# A minibinder against large ribosomal subunit protein uL23

The target was large ribosomal subunit protein uL23 from Verrucomicrobiota.

Target sequence: MNEPYDIIDTVRLTEKATLLAEKENKYVFRVKPHANKTQIKQAIERLFKKTVVAVNTCNYAGKKKRERTAAFGHKSDWKKAIVTLKAGDKIELA

Starting binder: HKKLLVRRMKRAYKRQKRKNKREIRKLKRKYKHHGNRGRLIVQMQIMNNRAQMRSMKRQIKKVAQ

Every structure and binding outcome described here was predicted by a model, and none was measured in an experiment.

## Along the binder's second helix

The first variant, L40->V, shortened a binder leucine that lay against the target's I8, T10 and L47. Computed binding fell sharply, and the binder could no longer be placed with confidence. Valine has less reach and suits a helix less well, and either may have mattered.

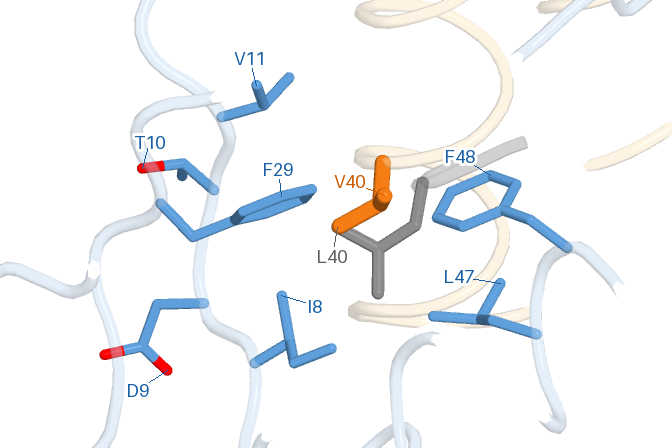
L40->V near target I8, T10 and L47, with the old side chain in gray, the new one in orange and the target's residues in blue. Dashes in these pictures mark polar contacts in a single prediction; the description keeps to bonds found in a majority of the models.

R37->K exchanged an arginine that rested on target Y5 and L47. The calculation disfavored it and left the binding geometry uncertain. Since lysine kept the positive charge, charge alone did not seem to be what this position supplied.

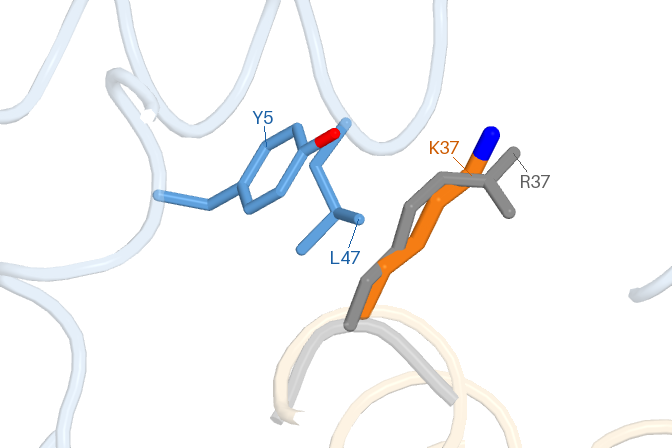
R37->K beside target Y5 and L47.

S55->K replaced a serine that touched target E22 and hydrogen-bonded to it through the binder's backbone. The mutation was predicted to be harmless but offered no clear gain, and it was not kept. Lysine still leaned on E22 without forming a salt bridge, while small contacts came and went elsewhere.

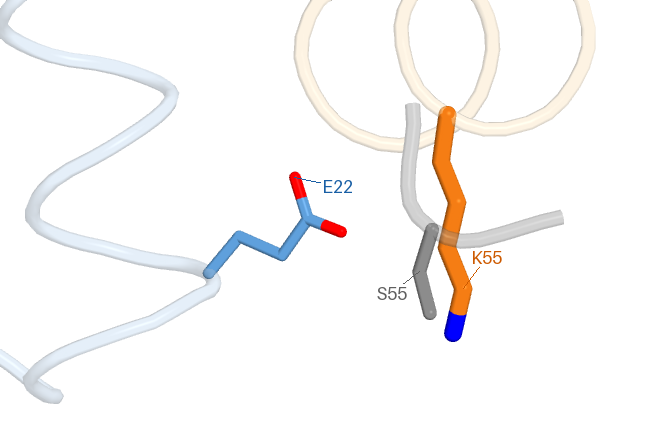
S55->K next to target E22.

Q43->W altered a glutamine that lay on target V11 and hydrogen-bonded both to its backbone and to target T10. This was predicted to be very damaging, and no reliable complex emerged. A rigid indole probably could not reproduce glutamine's polar fit along the target's strand.

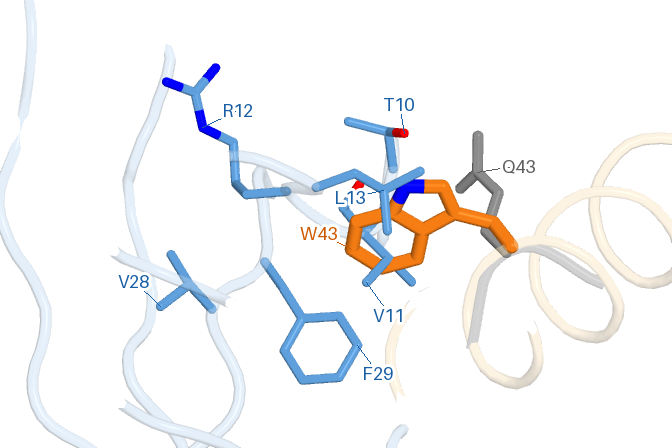
Q43->W laid onto the earlier design's pose, with target T10, V11, R12 and L13.

N36->Y + I46->L changed an asparagine bonded to the backbone of target I8 and an isoleucine touching target L13. The pair was strongly disfavored by the calculation, with the binder's position left in doubt. Tyrosine's bulk or leucine's different branching could have been responsible, but neither was tested alone.

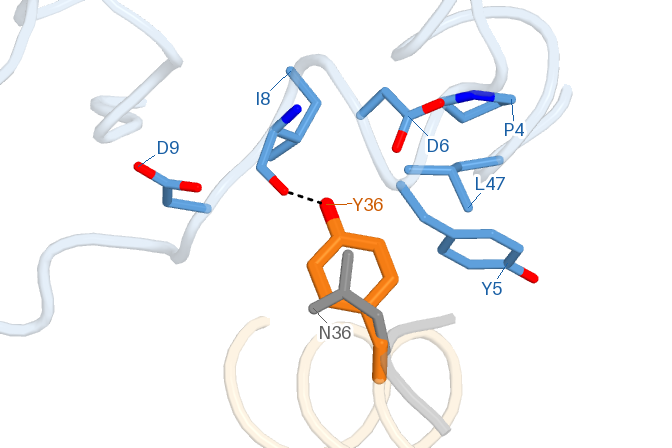
N36->Y among target Y5, D6, I8 and D9.

A51->Y put an aromatic ring where a methyl group had met target A21 and E22. Computed binding went down steeply, and the model found no convincing arrangement. The binder and target helices probably approached too closely here to admit a tyrosine.

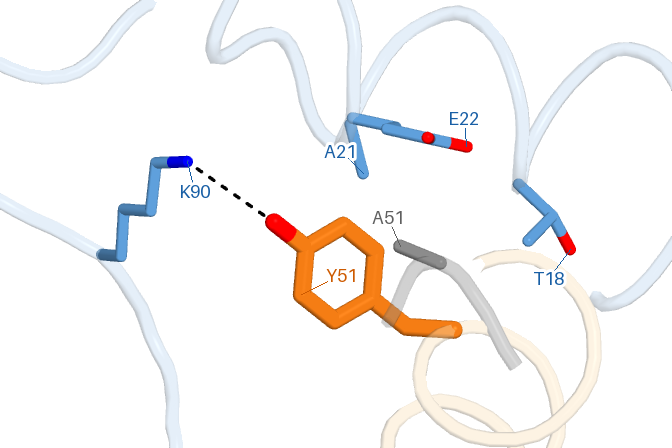
A51->Y facing target T18, A21 and E22.

## The two ends of the binding face

In I41->H + R54->V, the original isoleucine touched target L47, while the arginine formed salt bridges with target E15 and E22 and lay across L19 and E22. Together the mutations were predicted to be very harmful, leaving no dependable pose. A more polar side chain against L47, or a β-branched valine within the helix, might explain the loss.

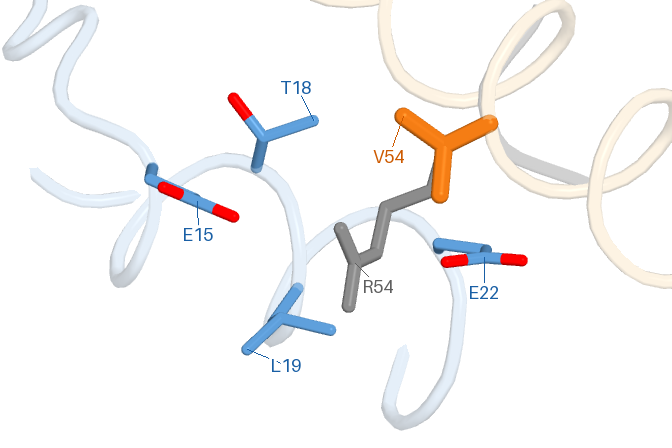
R54->V laid onto the earlier design's pose, with target E15, T18, L19 and E22.

N36->H + R54->L replaced the same salt-bridging arginine, along with the asparagine bonded to the backbone of target I8. Computed binding went up, and this became the best design so far. H36 preserved the backbone bond and also touched target D9, while L54 settled against target T18, L19 and E22. The salt bridges from position 54 were gone, as were hydrogen bonds from binder R39, Q43 and S55 to target D9, T10 and E22, respectively. Nonpolar packing by a good helix former may have outweighed those losses, though the credit could not be divided between the mutations.

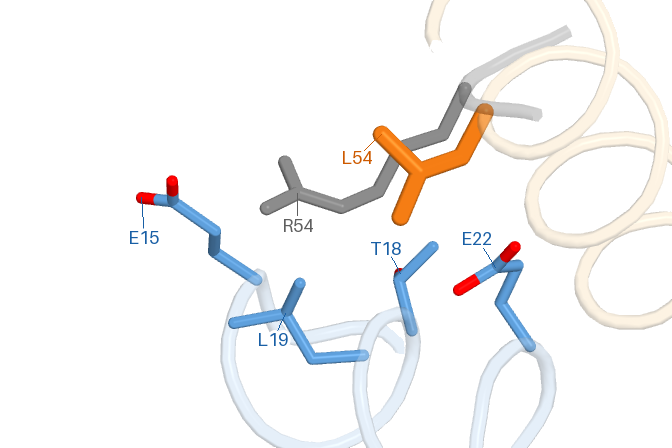
R54->L with target E15, T18, L19 and E22.

## Around the target's Y27 and L47

With H36 and L54 carried forward, Q43->V + N48->W replaced two amides, the first hydrogen-bonded to the backbone of target V11 and the second to target Y27. The calculation disfavored this heavily and could not settle on a binding mode. Valine's side chain cannot hydrogen-bond, and tryptophan may have been too large beside Y27.

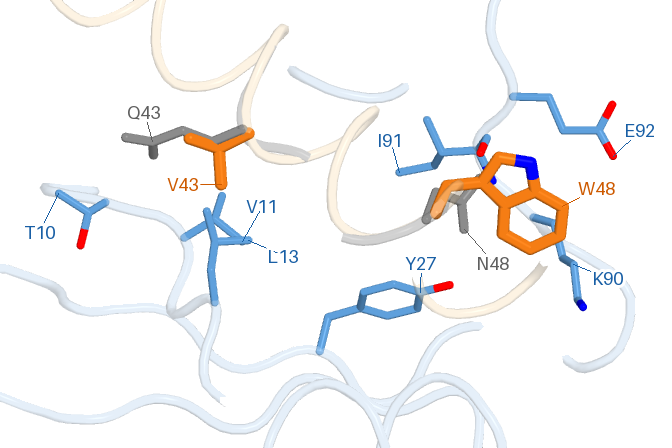
Q43->V + N48->W laid onto the earlier design's pose, near target V11, Y27 and I91.

R37->K + M44->F changed the arginine on target Y5 and L47 and a methionine lying against target Y27 and F48. Computed binding dropped a long way, with no trustworthy complex to inspect. The lysine had already been disfavored alone, so this variant said little about the phenylalanine.

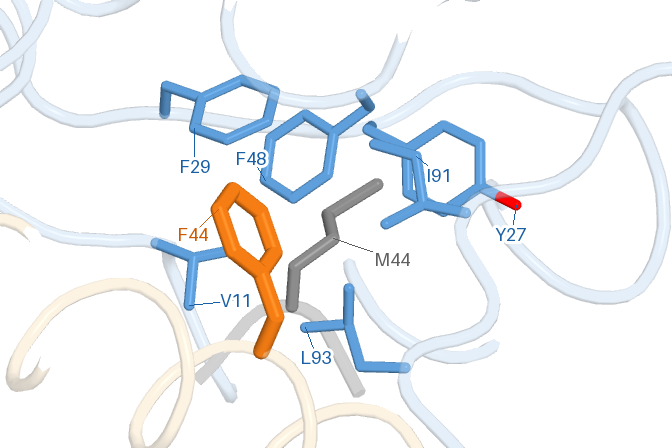
M44->F, from the paired variant, near target Y27, F29, F48 and L93.

M44->F was then made by itself, at the same contact with target Y27 and F48. It too was predicted to be very damaging, and the binder's placement remained unresolved. The loss therefore did not require K37, and the stiff ring apparently could not be accommodated among this design's other side chains.

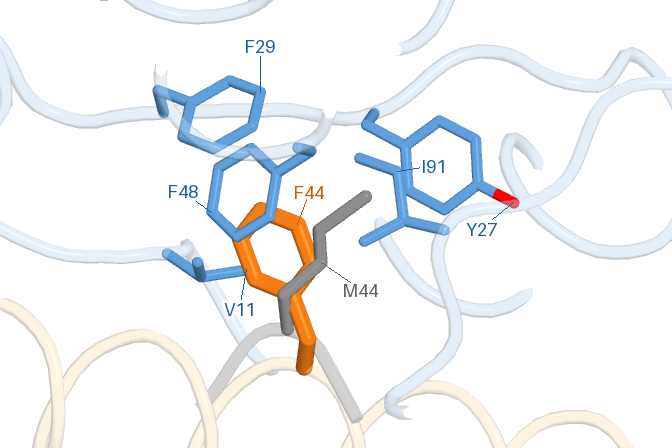
M44->F among target V11, Y27, F29 and F48.

N48->M removed the amide that hydrogen-bonded to target Y27. The mutation was predicted to be advantageous and joined the best design so far. Methionine lay against both Y27 and I91 of the target, suggesting that this patch was better served by a flexible nonpolar chain than by a hydrogen bond.

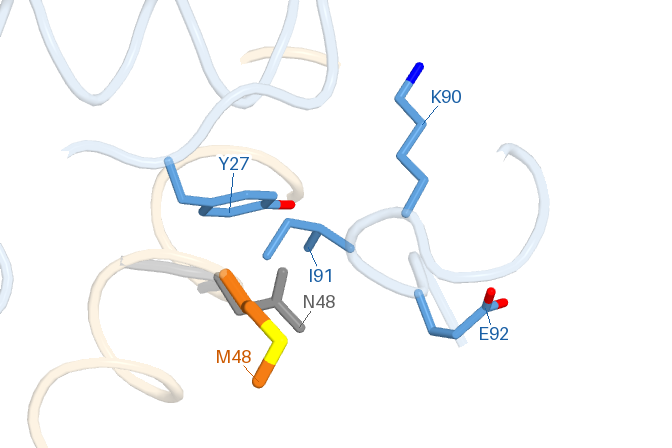
N48->M beside target Y27 and I91.

R37->E reversed the charge of the residue resting on target Y5 and L47. Computed binding hardly moved, and arginine was retained. Glutamate held on to L47, while binder H36 picked up target Y5 and a hydrogen bond to the backbone of target D9. That compensation may explain why glutamate was tolerated here when lysine, tried beside the original N36, was not.

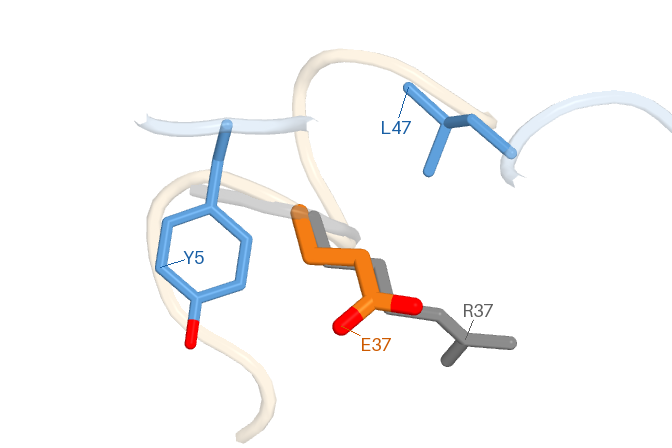
R37->E with target Y5 and L47.

M47->F + M48->N altered a methionine nestled among target L13, A17, T18, A21 and Y27, and reverted its neighbor on target Y27 and I91. The combination was predicted to be severely harmful, and the model lost confidence in the docking. The reversion undid an earlier gain, and the ring may also have crowded its pocket, but its separate effect was unknown.

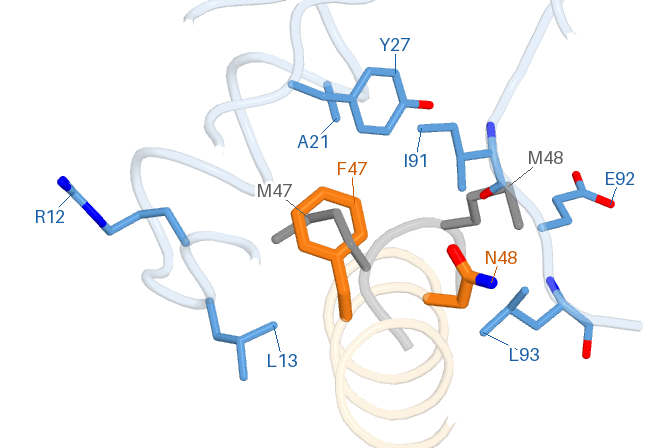
M47->F + M48->N near target L13, A21, Y27 and I91.

## The hydrophobic center and its rim

A51->Y was tried again, now with H36, M48 and L54 present and the alanine still against target A21 and E22. Once more computed binding fell steeply, without a well-defined complex. The intervening mutations had apparently made no room at this close approach.

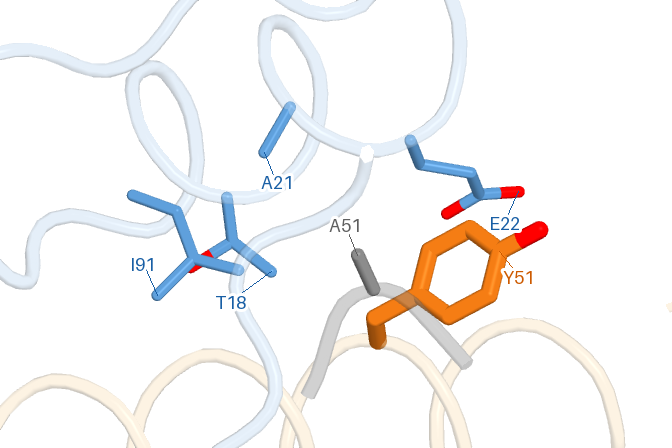
A51->Y with target T18, A21, E22 and I91.

I41->W enlarged the residue that touched target L47. The calculation disfavored it, so isoleucine stayed. Tryptophan contacted target F48 instead of L47, and binder L54 touched target T18. The smaller aliphatic side chain was probably the better match for L47.

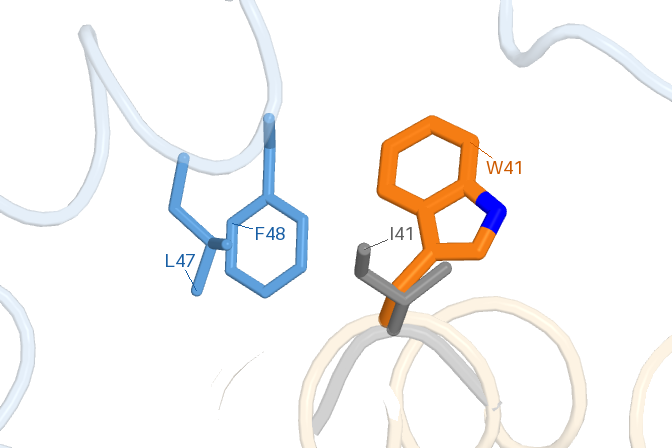
I41->W beside target L47 and F48.

M44->F was next made in the design carrying M48, where M44 lay against target Y27, F29 and F48. This time it was predicted to be helpful, and it was carried forward. The ring kept those aromatic partners and reached target K50 and L85. Elsewhere, binder M9 met target L93, and binder Q16 and Q52 met target I91. Only position 48 distinguished this variant from the earlier M44->F alone, so the predicted benefit depended on M48. Sitting one helical turn away, the methionine may have completed a nonpolar surface that let the ring seat.

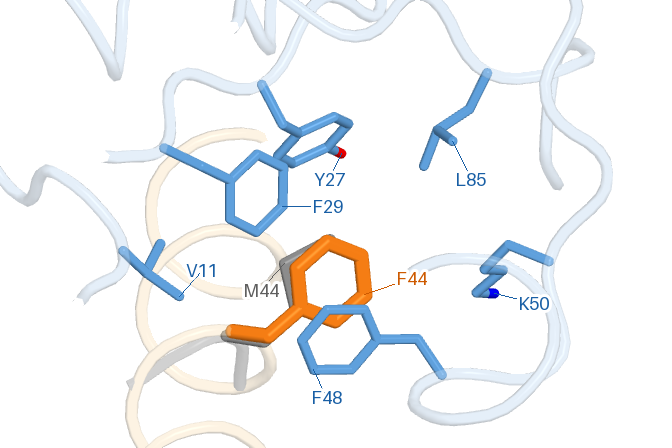
M44->F among target Y27, F29, F48, K50 and L85.

K17->R + R37->E combined a mutation in the binder's first helix, at a lysine with no steady target contact, with reversal of the charge on target Y5 and L47. The pair was predicted to be tolerated, with essentially no change, and was not adopted. R17 likewise found no lasting partner. E37 kept target L47, binder H36 again took up target Y5 and the D9 backbone, and binder L40 gained target F48. A positive charge at position 37 again seemed dispensable.

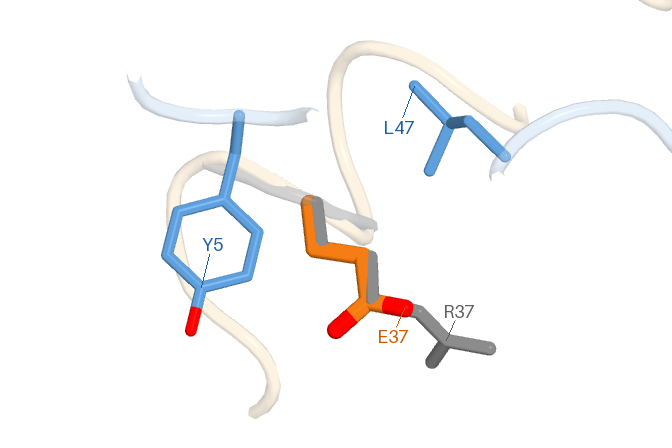
R37->E, from the paired variant, near target Y5 and L47.

## The interface as a whole

The best design overall carried N36->H + M44->F + N48->M + R54->L. Its computed binding was far above that of the starting design, and its interface was modelled with confidence.

Final binder: HKKLLVRRMKRAYKRQKRKNKREIRKLKRKYKHHGHRGRLIVQFQIMMNRAQMLSMKRQIKKVAQ

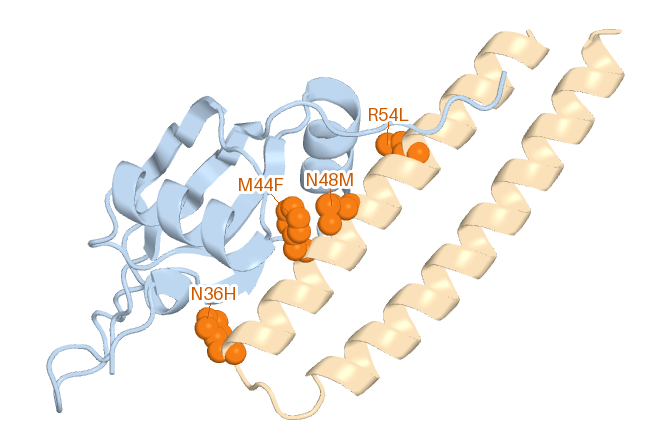
The final complex, with the target in pale blue, the binder in pale orange and the side chains that differ from the start as orange spheres.

The predictions favored a helix presenting a continuous nonpolar face to this target. At its center, binder F44 met the target's Y27, F29 and F48, with M48 beside Y27 and M47 extending toward L13 and A21. Aliphatic L40 and I41 on the binder covered target L47, and a small A51 suited the close approach to target A21. Farther along, leucine at binder position 54 was favored over a salt-bridging arginine, at least together with H36. Binder M9, M56 and I60 also covered target L93, though these positions were never varied.

Polar side chains had their place where the target offered its backbone: binder H36 bonded to target I8, Q43 to V11, R50 to L13, and Q59 to I91 and L93. Charge seemed a weaker guide, since a lysine at binder position 55 gained nothing beside target E22, and position 37 tolerated glutamate once H36 was present.

The calculation argued against large aromatics at binder positions 41, 43 and 51, valine at 40 and, in the starting design, lysine at 37. It favored phenylalanine at 44 with methionine at 48 but strongly disfavored it with asparagine there, so those two side chains are best chosen together.